User: The target is phosphohistidine phosphatase from Actinomycetes.

Target sequence: MRDRQRRLVTVRHAKSDRTAEVADHDRPLAARGRREAPSAGRWLREHEGPVDLVRCSTAVRARETGELLLPELAAAARVEHEPRLYGADIGELLALVRELPDEDRTVLLIAHNPGLEELVTLLTGTSVELKTSGIAVLSAPGGWSDADAGWASLESHVTPRPSETS

Starting nanobody sequence: DVQLVESGGGLVQPGGSLRLSCAASESIFGILLLAWYRQGPGEQRELVAVITSSRSTLYADSVKGRFTISRDNAKNMVYLLMSNLRPEDTAVYYCNRDPKEPWGQGTQVTVSS

Predicted complex (target, then binder):
């Protein structure tokens, strides 16, 4: 049986609308966020292989990021909306990673800062700034249940944006 | 580069308390994660506690409820308050920001009846 790496792809939700008069959980994407989110999906199609599982926060801004990102991926992925990703701290995020099914080799998390930045920094030992629609791709030789400080290498850190054309 | 120096270790009886200190050579204000690790005799180094710049914390299961990590950005200090110490807490304790960087000498904690 060939050894296979685990790949954790993290995406911070796209730019949200701070002027909406709704509960924080229900705050939608801003127009800029809607323009930018598809670029994250296109980048993943071009630079990352198929995604087996998407775990997405239930917050409206995260779900809308997913709705705009996912059609751009190379292949359909299984999507699970996870309420524990909303406002998760580093410990909750680490627990969620450790629970990921062994058969899912490449997993995409769509979630929030500061927790997502903290998780990436913990797992890789490399401090990153994740902007809205920003992506960090992590690879690890061990299984999900082994996730801990220094478990992974940071493979990519990008903030995809639409072309600067008119 | 930030240099981190551990201190505060010693010999303590089971059930006792000890506070470890980690002094930074430069500001820790922008450092996203600061952590304590430990290595017992013949064991691999393990994560004990993490504190983030947003002051979220993470603890190993073996120390939850007994240990408290804190950071004082004004003094450039990280602390580990250890309570209800047990013989299995005997280890050299290390403070670090990045497990891929060189480790300091650490500080020895010995829990013995």
């Amino acid at each position: 049986m060939r050894d296979r790496q685990r790949r954790l792809v993290t995406v911070r939700h796209a730019k949200s609308d701070r002027t909406a008069e709704v509960a924080d959980h229900d705050r939608p994407l801003a127009a800029r966020g809607r323009r930018e989110a598809p670029s994250a999906g296109r980048w993943l199609r071009e630079h990352e292989g198929p995604v087996d599982l998407v775990r997405c926060s239930t917050a409206v801004r995260a779900r809308e990021t997913g709705e705009l990102l996912l059609p751009e991926l190379a292949a359909a992925a299984r999507v699970e909306h996870e309420p524990r990703l909303y406002g998760a701290d580093i410990g909750e995020l680490l627990a969620l990673v450790r629970e990921l099914p062994d058969e899912d080799r490449t997993v995409l998390l769509i979630a929030h800062n500061p927790g997502l930045e903290e998780l990436v920094t913990l797992l890789t030992g490399t401090s990153v700034e994740l902007k809205t629609s920003g992506i960090a791709v992590l690879s690890a030789p061990g299984g999900w249940s082994d996730a801990d400080a220094g478990w992974a290498s940071l493979e990519s850190h990008v903030t995809p944006r639409p072309s600067e054309t008119s | 580069d930030v240099q981190l120096v551990e201190s505060g270790g010693g010999l303590v009886q089971p059930g006792g308390s000890l506070r470890l200190s980690c002094a930074a050579s430069e500001s820790i204000f922008g450092i996203l994660l600061l952590a304590w690790y430990r290595q017992g005799p013949g064991e691999q180094r393990e994560l004990v506690a993490v504190i983030t710049s947003s002051r979220s914390t993470l603890y190993a299961d073996s120390v939850k409820g007994r240990f408290t990590i804190s950071r004082d950005n004004a003094k450039n200090m990280v602390y580990l308050l250890m309570s209800n110490l047990r013989p299995e807490d005997t280890a050299v304790y290390y403070c670090n920001r990045d497990p891929k960087e060189p480790w300091g000498q650490g500080t020895q904690v010995t829990v013995s009846s």

Advisor: All structures and binding effects described here are predicted by computation rather than measured in a laboratory.

User: With each chain numbered sequentially, what does p.Val50Gly do to the nanobody?

Advisor: Val50, in the binder's CDR2, only grazes target Leu122. The mutant ranks far worse than the starting design, which remains the parent. Gly50 holds no lasting target contact, and binder Leu33 loses its packing against target Thr121. Valine may therefore matter as a support for neighboring side chains.

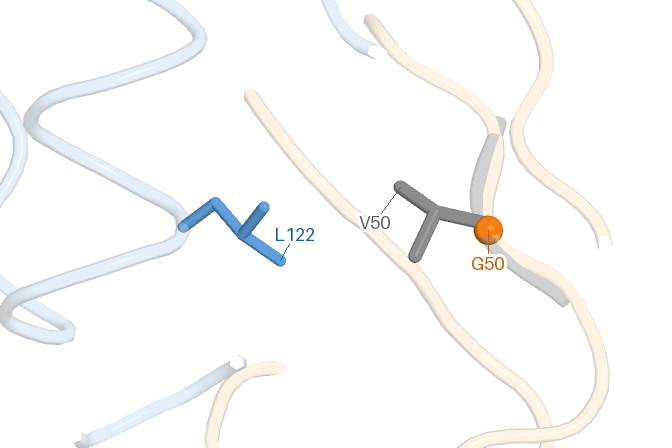
The p.Val50Gly site beside target Leu122, with the old side chain in gray, the new residue in orange and the target in blue. Here and below, any dashes link polar atoms that lie close in one sampled model; the text follows the consensus of the predictions, so the two can differ.

User: What about p.Leu32Tyr + p.Leu33Tyr + p.Val50Leu?

Advisor: In CDR1, Leu32 lies against target Glu117, Glu118 and Thr121, and Leu33 against target Ile90, Thr121 and Leu122, which Val50 also brushes. Predicted affinity decreases sharply, and no reliable bound arrangement emerges. The larger side chains may crowd the target's helices, but no single mutation can be blamed.

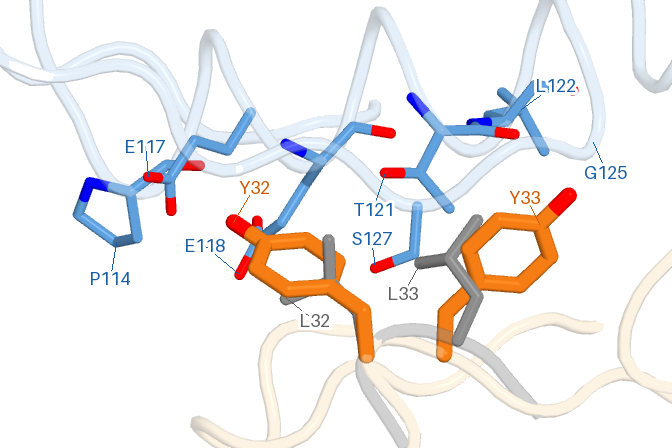
Mutations p.Leu32Tyr + p.Leu33Tyr, with target residues including Glu117, Glu118, Thr121 and Leu122.

User: How does p.Thr52Ser fare?

Advisor: Thr52 in CDR2 rests against target Ile90 and Glu118 and hydrogen-bonds to the latter. The mutation is predicted to be neutral, so the parent stays. Ser52 gives up Ile90 but keeps the packing and bond with Glu118, suggesting that threonine's methyl group is dispensable.

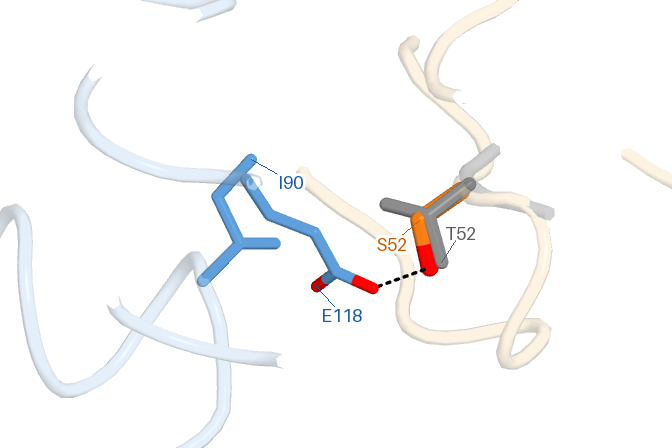
The p.Thr52Ser site with target Ile90 and Glu118.

User: And p.Ser56Ile?

Advisor: Ser56 in CDR2 makes only faint contact with target Asp89, Ile90 and Glu118. Computed binding goes down steeply. The mutant cannot be placed with confidence, so its contacts offer no explanation, though a branched hydrophobic group may fit poorly beside those acidic residues.

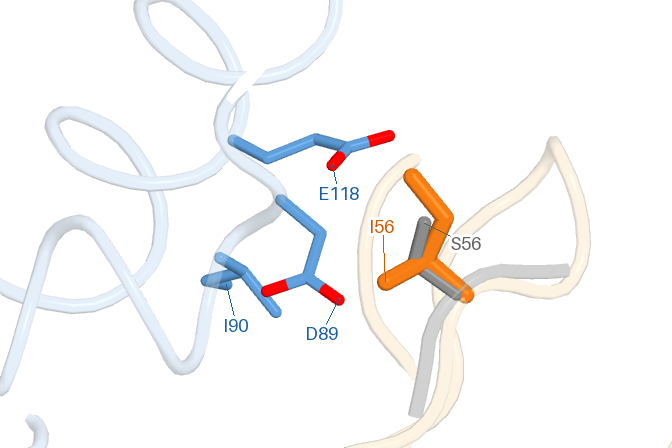
The p.Ser56Ile site with target Asp89, Ile90 and Glu118.

User: What happens with p.Ser54Thr?

Advisor: Ser54, also in CDR2, hydrogen-bonds to target Glu118. The change is predicted to be harmless, but is not adopted. Thr54 just skims target Pro114 and Glu118, while binder Thr52 loses its bond to Glu118 and binder Leu32 its packing with target Thr121. The contacts do not explain why these losses cost so little.

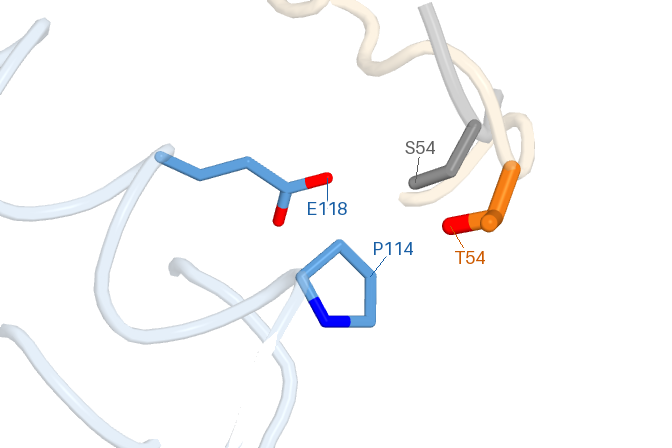
The p.Ser54Thr site with target Pro114 and Glu118.

User: What is the effect of p.Leu32His?

Advisor: Leu32 leans on target Glu117, Glu118 and Thr121. This mutant ranks worse than the parent. His32 makes only glancing contact with target Glu117, Thr121, Ser127 and Val128. A flat, polar ring probably follows the helix surface less closely than an aliphatic side chain.

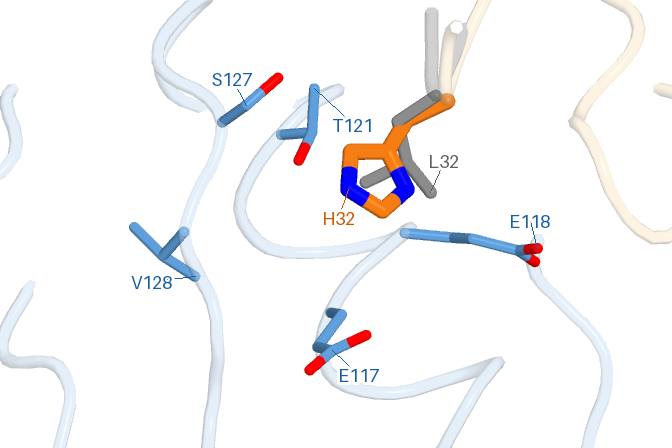
The p.Leu32His site with target Glu117, Glu118, Thr121, Ser127 and Val128.

User: How about p.Thr52His?

Advisor: Thr52 sits against target Ile90 and offers its hydroxyl to target Glu118. Histidine is predicted to be strongly deleterious, with no dependable model of the complex. Since serine is tolerated, the likely trouble is a ring too large for the space, perhaps together with the missing hydroxyl.

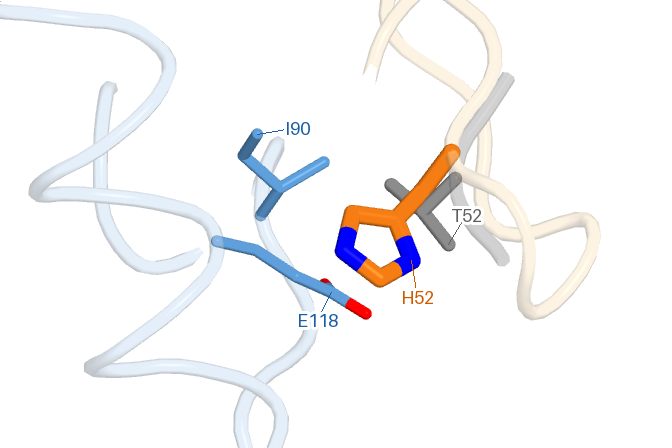
The p.Thr52His site with target Ile90 and Glu118.

User: What comes of p.Leu33Tyr + p.Asp98Trp + p.Pro99Arg?

Advisor: Leu33 meets target Ile90, Thr121 and Leu122. In CDR3, Asp98 lies on target Gly125, and Pro99 brushes target Gly125 and Gly150. The combination ranks far worse, and its position on the target is uncertain. It shares Tyr33 with the earlier combined mutant, which casts suspicion on that residue, but the CDR3 changes could also be responsible.

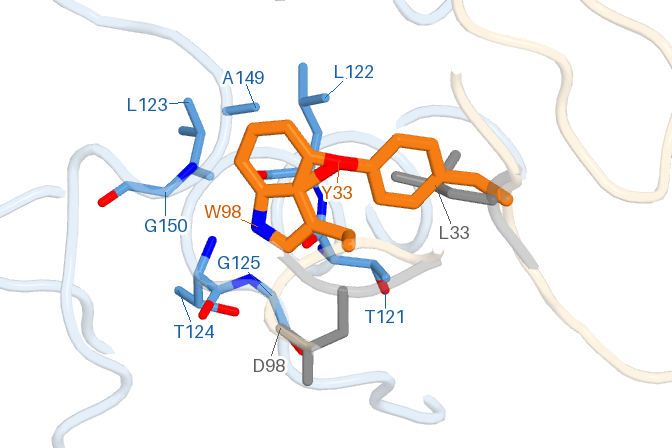
Mutations p.Leu33Tyr + p.Asp98Trp, with target residues including Thr121, Leu122, Gly125 and Gly150.

User: And p.Leu32Arg + p.Ser54Thr + p.Ser56Gln?

Advisor: Leu32 covers target Glu117, Glu118 and Thr121, Ser54 bonds to that same Glu118, and Ser56 grazes it along with target Asp89 and Ile90. Together the mutations are predicted to be very harmful, and no convincing complex results. Thr54 alone is neutral, which points toward Arg32, Gln56 or an effect of the combination.

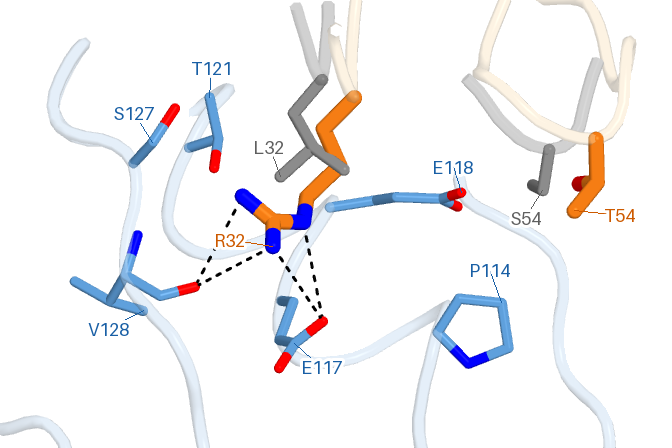
Mutations p.Leu32Arg + p.Ser54Thr, with target residues including Pro114, Glu117, Glu118 and Thr121.

User: What does p.Leu33Trp do?

Advisor: Leu33 nestles among target Ile90, Thr121 and Leu122. With tryptophan, predicted affinity decreases greatly, and the binder has no well-defined placement. This largely hydrophobic patch seems to have room for leucine but not for a broad, rigid indole.

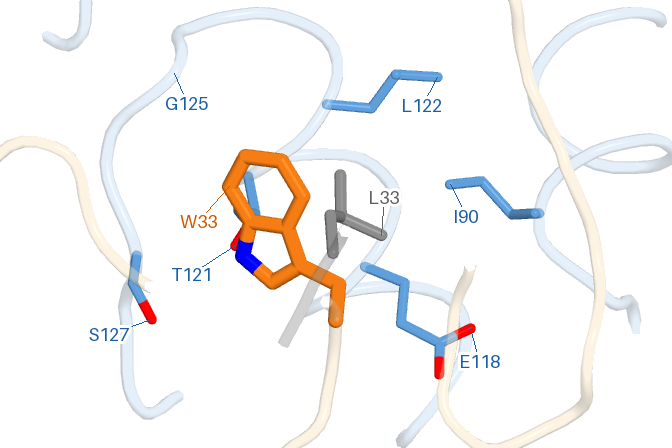
The p.Leu33Trp site, with target residues including Ile90, Glu118, Thr121 and Leu122.

User: How does p.Asp98Asn compare?

Advisor: Asp98 rests on Gly125 in a target loop. The mutation is predicted to be beneficial, and this mutant becomes the parent. Asn98 keeps the packing and adds a hydrogen bond to the Gly125 backbone. Its amide is about the size of a carboxylate but can donate a hydrogen bond, a plausible source of the gain.

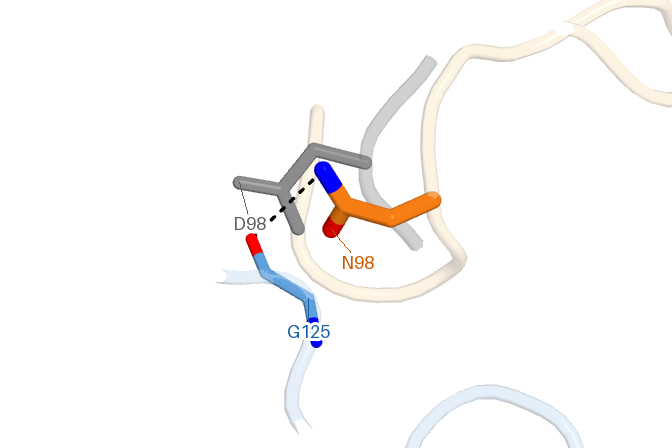
The p.Asp98Asn site with target Gly125.

User: What about p.Leu33Phe?

Advisor: In the new parent, Leu33 presses against target Thr121 and Leu122. Computed binding goes down by a wide margin, leaving no trustworthy bound structure. Phenylalanine is hydrophobic too, so, as with tryptophan, size and shape are the probable obstacles.

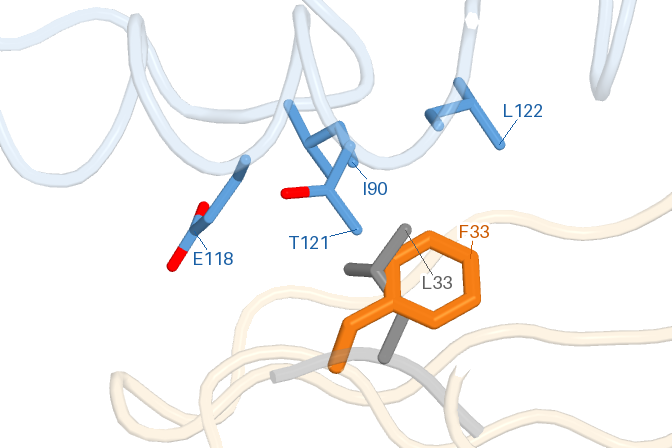
The p.Leu33Phe site with target Ile90, Glu118, Thr121 and Leu122.

User: What follows from p.Lys100Ala?

Advisor: Lys100 in CDR3 hydrogen-bonds to the backbone of target Thr124 and Ala152. The mutant ranks far worse. Ala100 has no persistent contact with the target, presumably because it lacks both the reach and the amino group that let lysine engage backbone carbonyls.

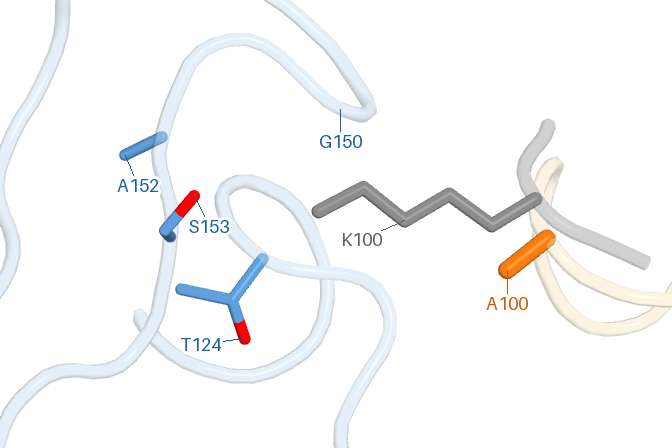
The p.Lys100Ala site with target Thr124, Gly150, Ala152 and Ser153.

User: And p.Thr52Trp?

Advisor: Thr52 still touches target Ile90 and bonds to target Glu118. Tryptophan is predicted to be highly deleterious, and the binding geometry is left unresolved. Taken with histidine and serine, this suggests that the position needs a small side chain.

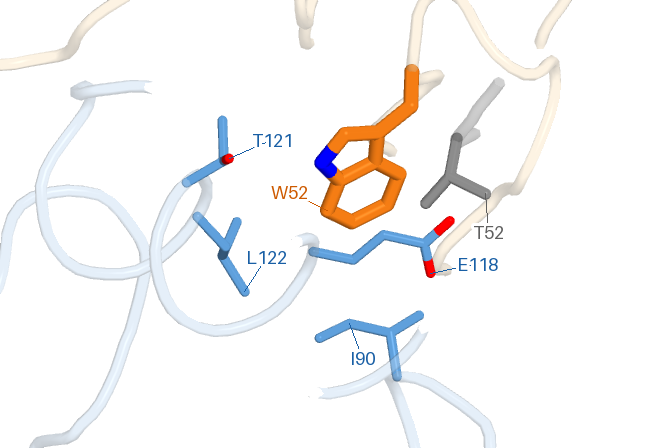
The p.Thr52Trp site with target Ile90, Glu118, Thr121 and Leu122.

User: How does p.Leu32Ile + p.Thr52Ser + p.Thr57Ile fare?

Advisor: In this parent, Leu32 contacts target Glu118 and Thr121, Thr52 engages target Ile90 and Glu118, and Thr57 in CDR2 skims that same Ile90. Predicted affinity increases, and all three mutations join Asn98 in the parent.

Ile32 keeps leucine's partners, Ser52 retains the bond to Glu118, and Ile57 has no stable target contact. Binder Ser54 gains packing against target Pro114, while binder Lys100 loses its bond to target Ala152. The loops may settle a little differently, but no one mutation can take the credit, and Ser52 alone is neutral in the starting design.

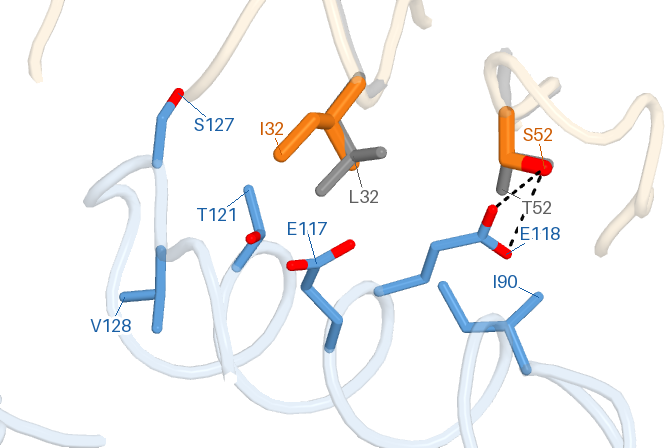
Mutations p.Leu32Ile + p.Thr52Ser, with target residues including Ile90, Glu117, Glu118 and Thr121.

User: What happens with p.Ser53Arg?

Advisor: Ser53 in CDR2 hardly reaches target Glu118. Computed binding goes up, making this mutant the parent. Arg53 forms salt bridges with target Glu117 and Glu129, so the gain probably comes from a long, positive side chain reaching these acids. Elsewhere in the binder, Ile32 now lies against target Glu129, Pro99 settles on target Gly125, and the Ser54 backbone bonds to target Glu118.

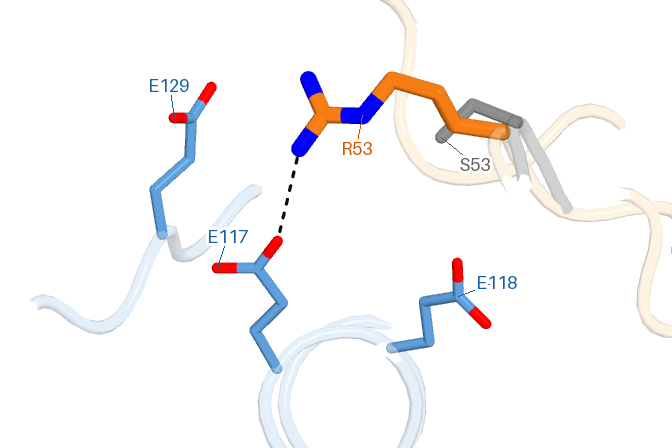
The p.Ser53Arg site with target Glu117, Glu118 and Glu129.

User: What does p.Arg53Gln do?

Advisor: Arg53 pairs with target Glu117 and Glu129. Glutamine is predicted to be harmful, so arginine stays. Gln53 merely grazes target Glu118. Binder Ile32 trades target Glu129 for Ser127, and binder Pro99 loses its packing with target Gly125. Glutamine is polar but uncharged, which supports the idea that the salt bridges matter.

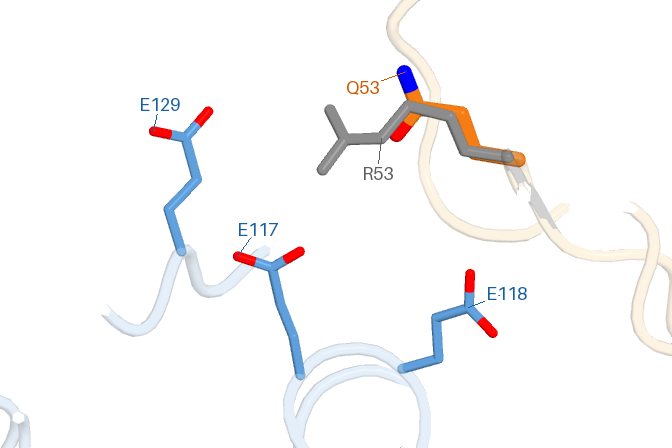
The p.Arg53Gln site with target Glu117, Glu118 and Glu129.

User: How about p.Arg53Lys + p.Leu58His + p.Lys100Tyr?

Advisor: Arg53 bridges target Glu117 and Glu129, Leu58 in CDR2 rests on target Leu94, and Lys100 bonds to the backbone of target Thr124 while lying along Gly125. The mutant ranks worse, and the parent is kept.

Lys53 only brushes target Glu118, His58 maintains the Leu94 contact, and Tyr100 lies against target Gly125 and Gly150, bonding to the latter's backbone. Binder Ile32 and Pro99 change contacts as they do with Gln53, and framework Leu47 picks up target Ala149. The missing salt bridges hint that positive charge alone may not replace arginine, though the mutations' effects cannot be separated.

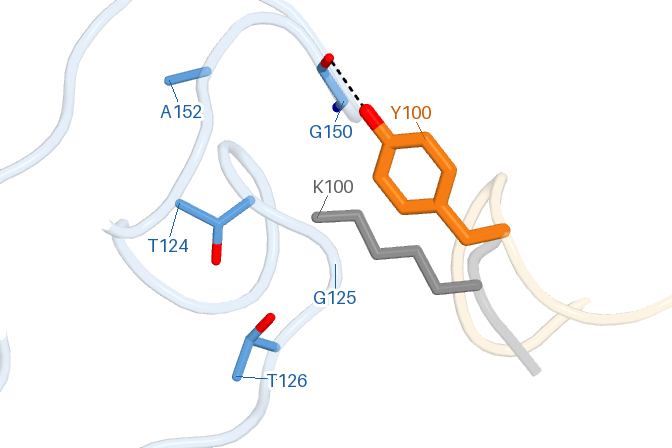
The p.Lys100Tyr site with target Thr124, Gly125, Thr126, Gly150 and Ala152.

User: Which design is best overall?

Advisor: The one carrying p.Leu32Ile + p.Thr52Ser + p.Ser53Arg + p.Thr57Ile + p.Asp98Asn. It ranks far better than the start, and its interface is predicted with confidence.

Final sequence: DVQLVESGGGLVQPGGSLRLSCAASESIFGIILLAWYRQGPGEQRELVAVISRSRSILYADSVKGRFTISRDNAKNMVYLLMSNLRPEDTAVYYCNRNPKEPWGQGTQVTVSS

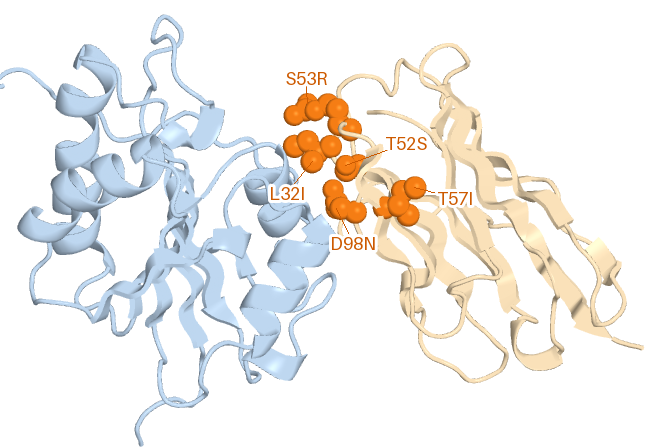
The whole final complex, with the target in pale blue, the binder in pale orange and the side chains that differ from the start as orange spheres.

User: What does this target want from a binder?

Advisor: The predictions favor medium-sized aliphatic side chains against its helices: binder Ile32 on target Glu118 and Thr121, and binder Leu33 among target Ile90, Thr121 and Leu122. Binder Leu58 covers target Leu94, though its contribution is never isolated.

At the acidic patch, they favor small hydroxyl-bearing residues at binder positions 52 and 54, beside target Glu118, and arginine at 53 to reach target Glu117 and Glu129. In CDR3 they favor hydrogen-bond donors near the target backbone, with Lys100 bonding to Thr124 and Asn98 against Gly125, although the final model shows only packing for Asn98.

They argue against aromatic rings at binder positions 33 and 52, histidine at 32, glutamine at 53 and isoleucine at 56. They also disfavor trimming Lys100 to alanine or Val50 to glycine, even though that valine scarcely meets the target.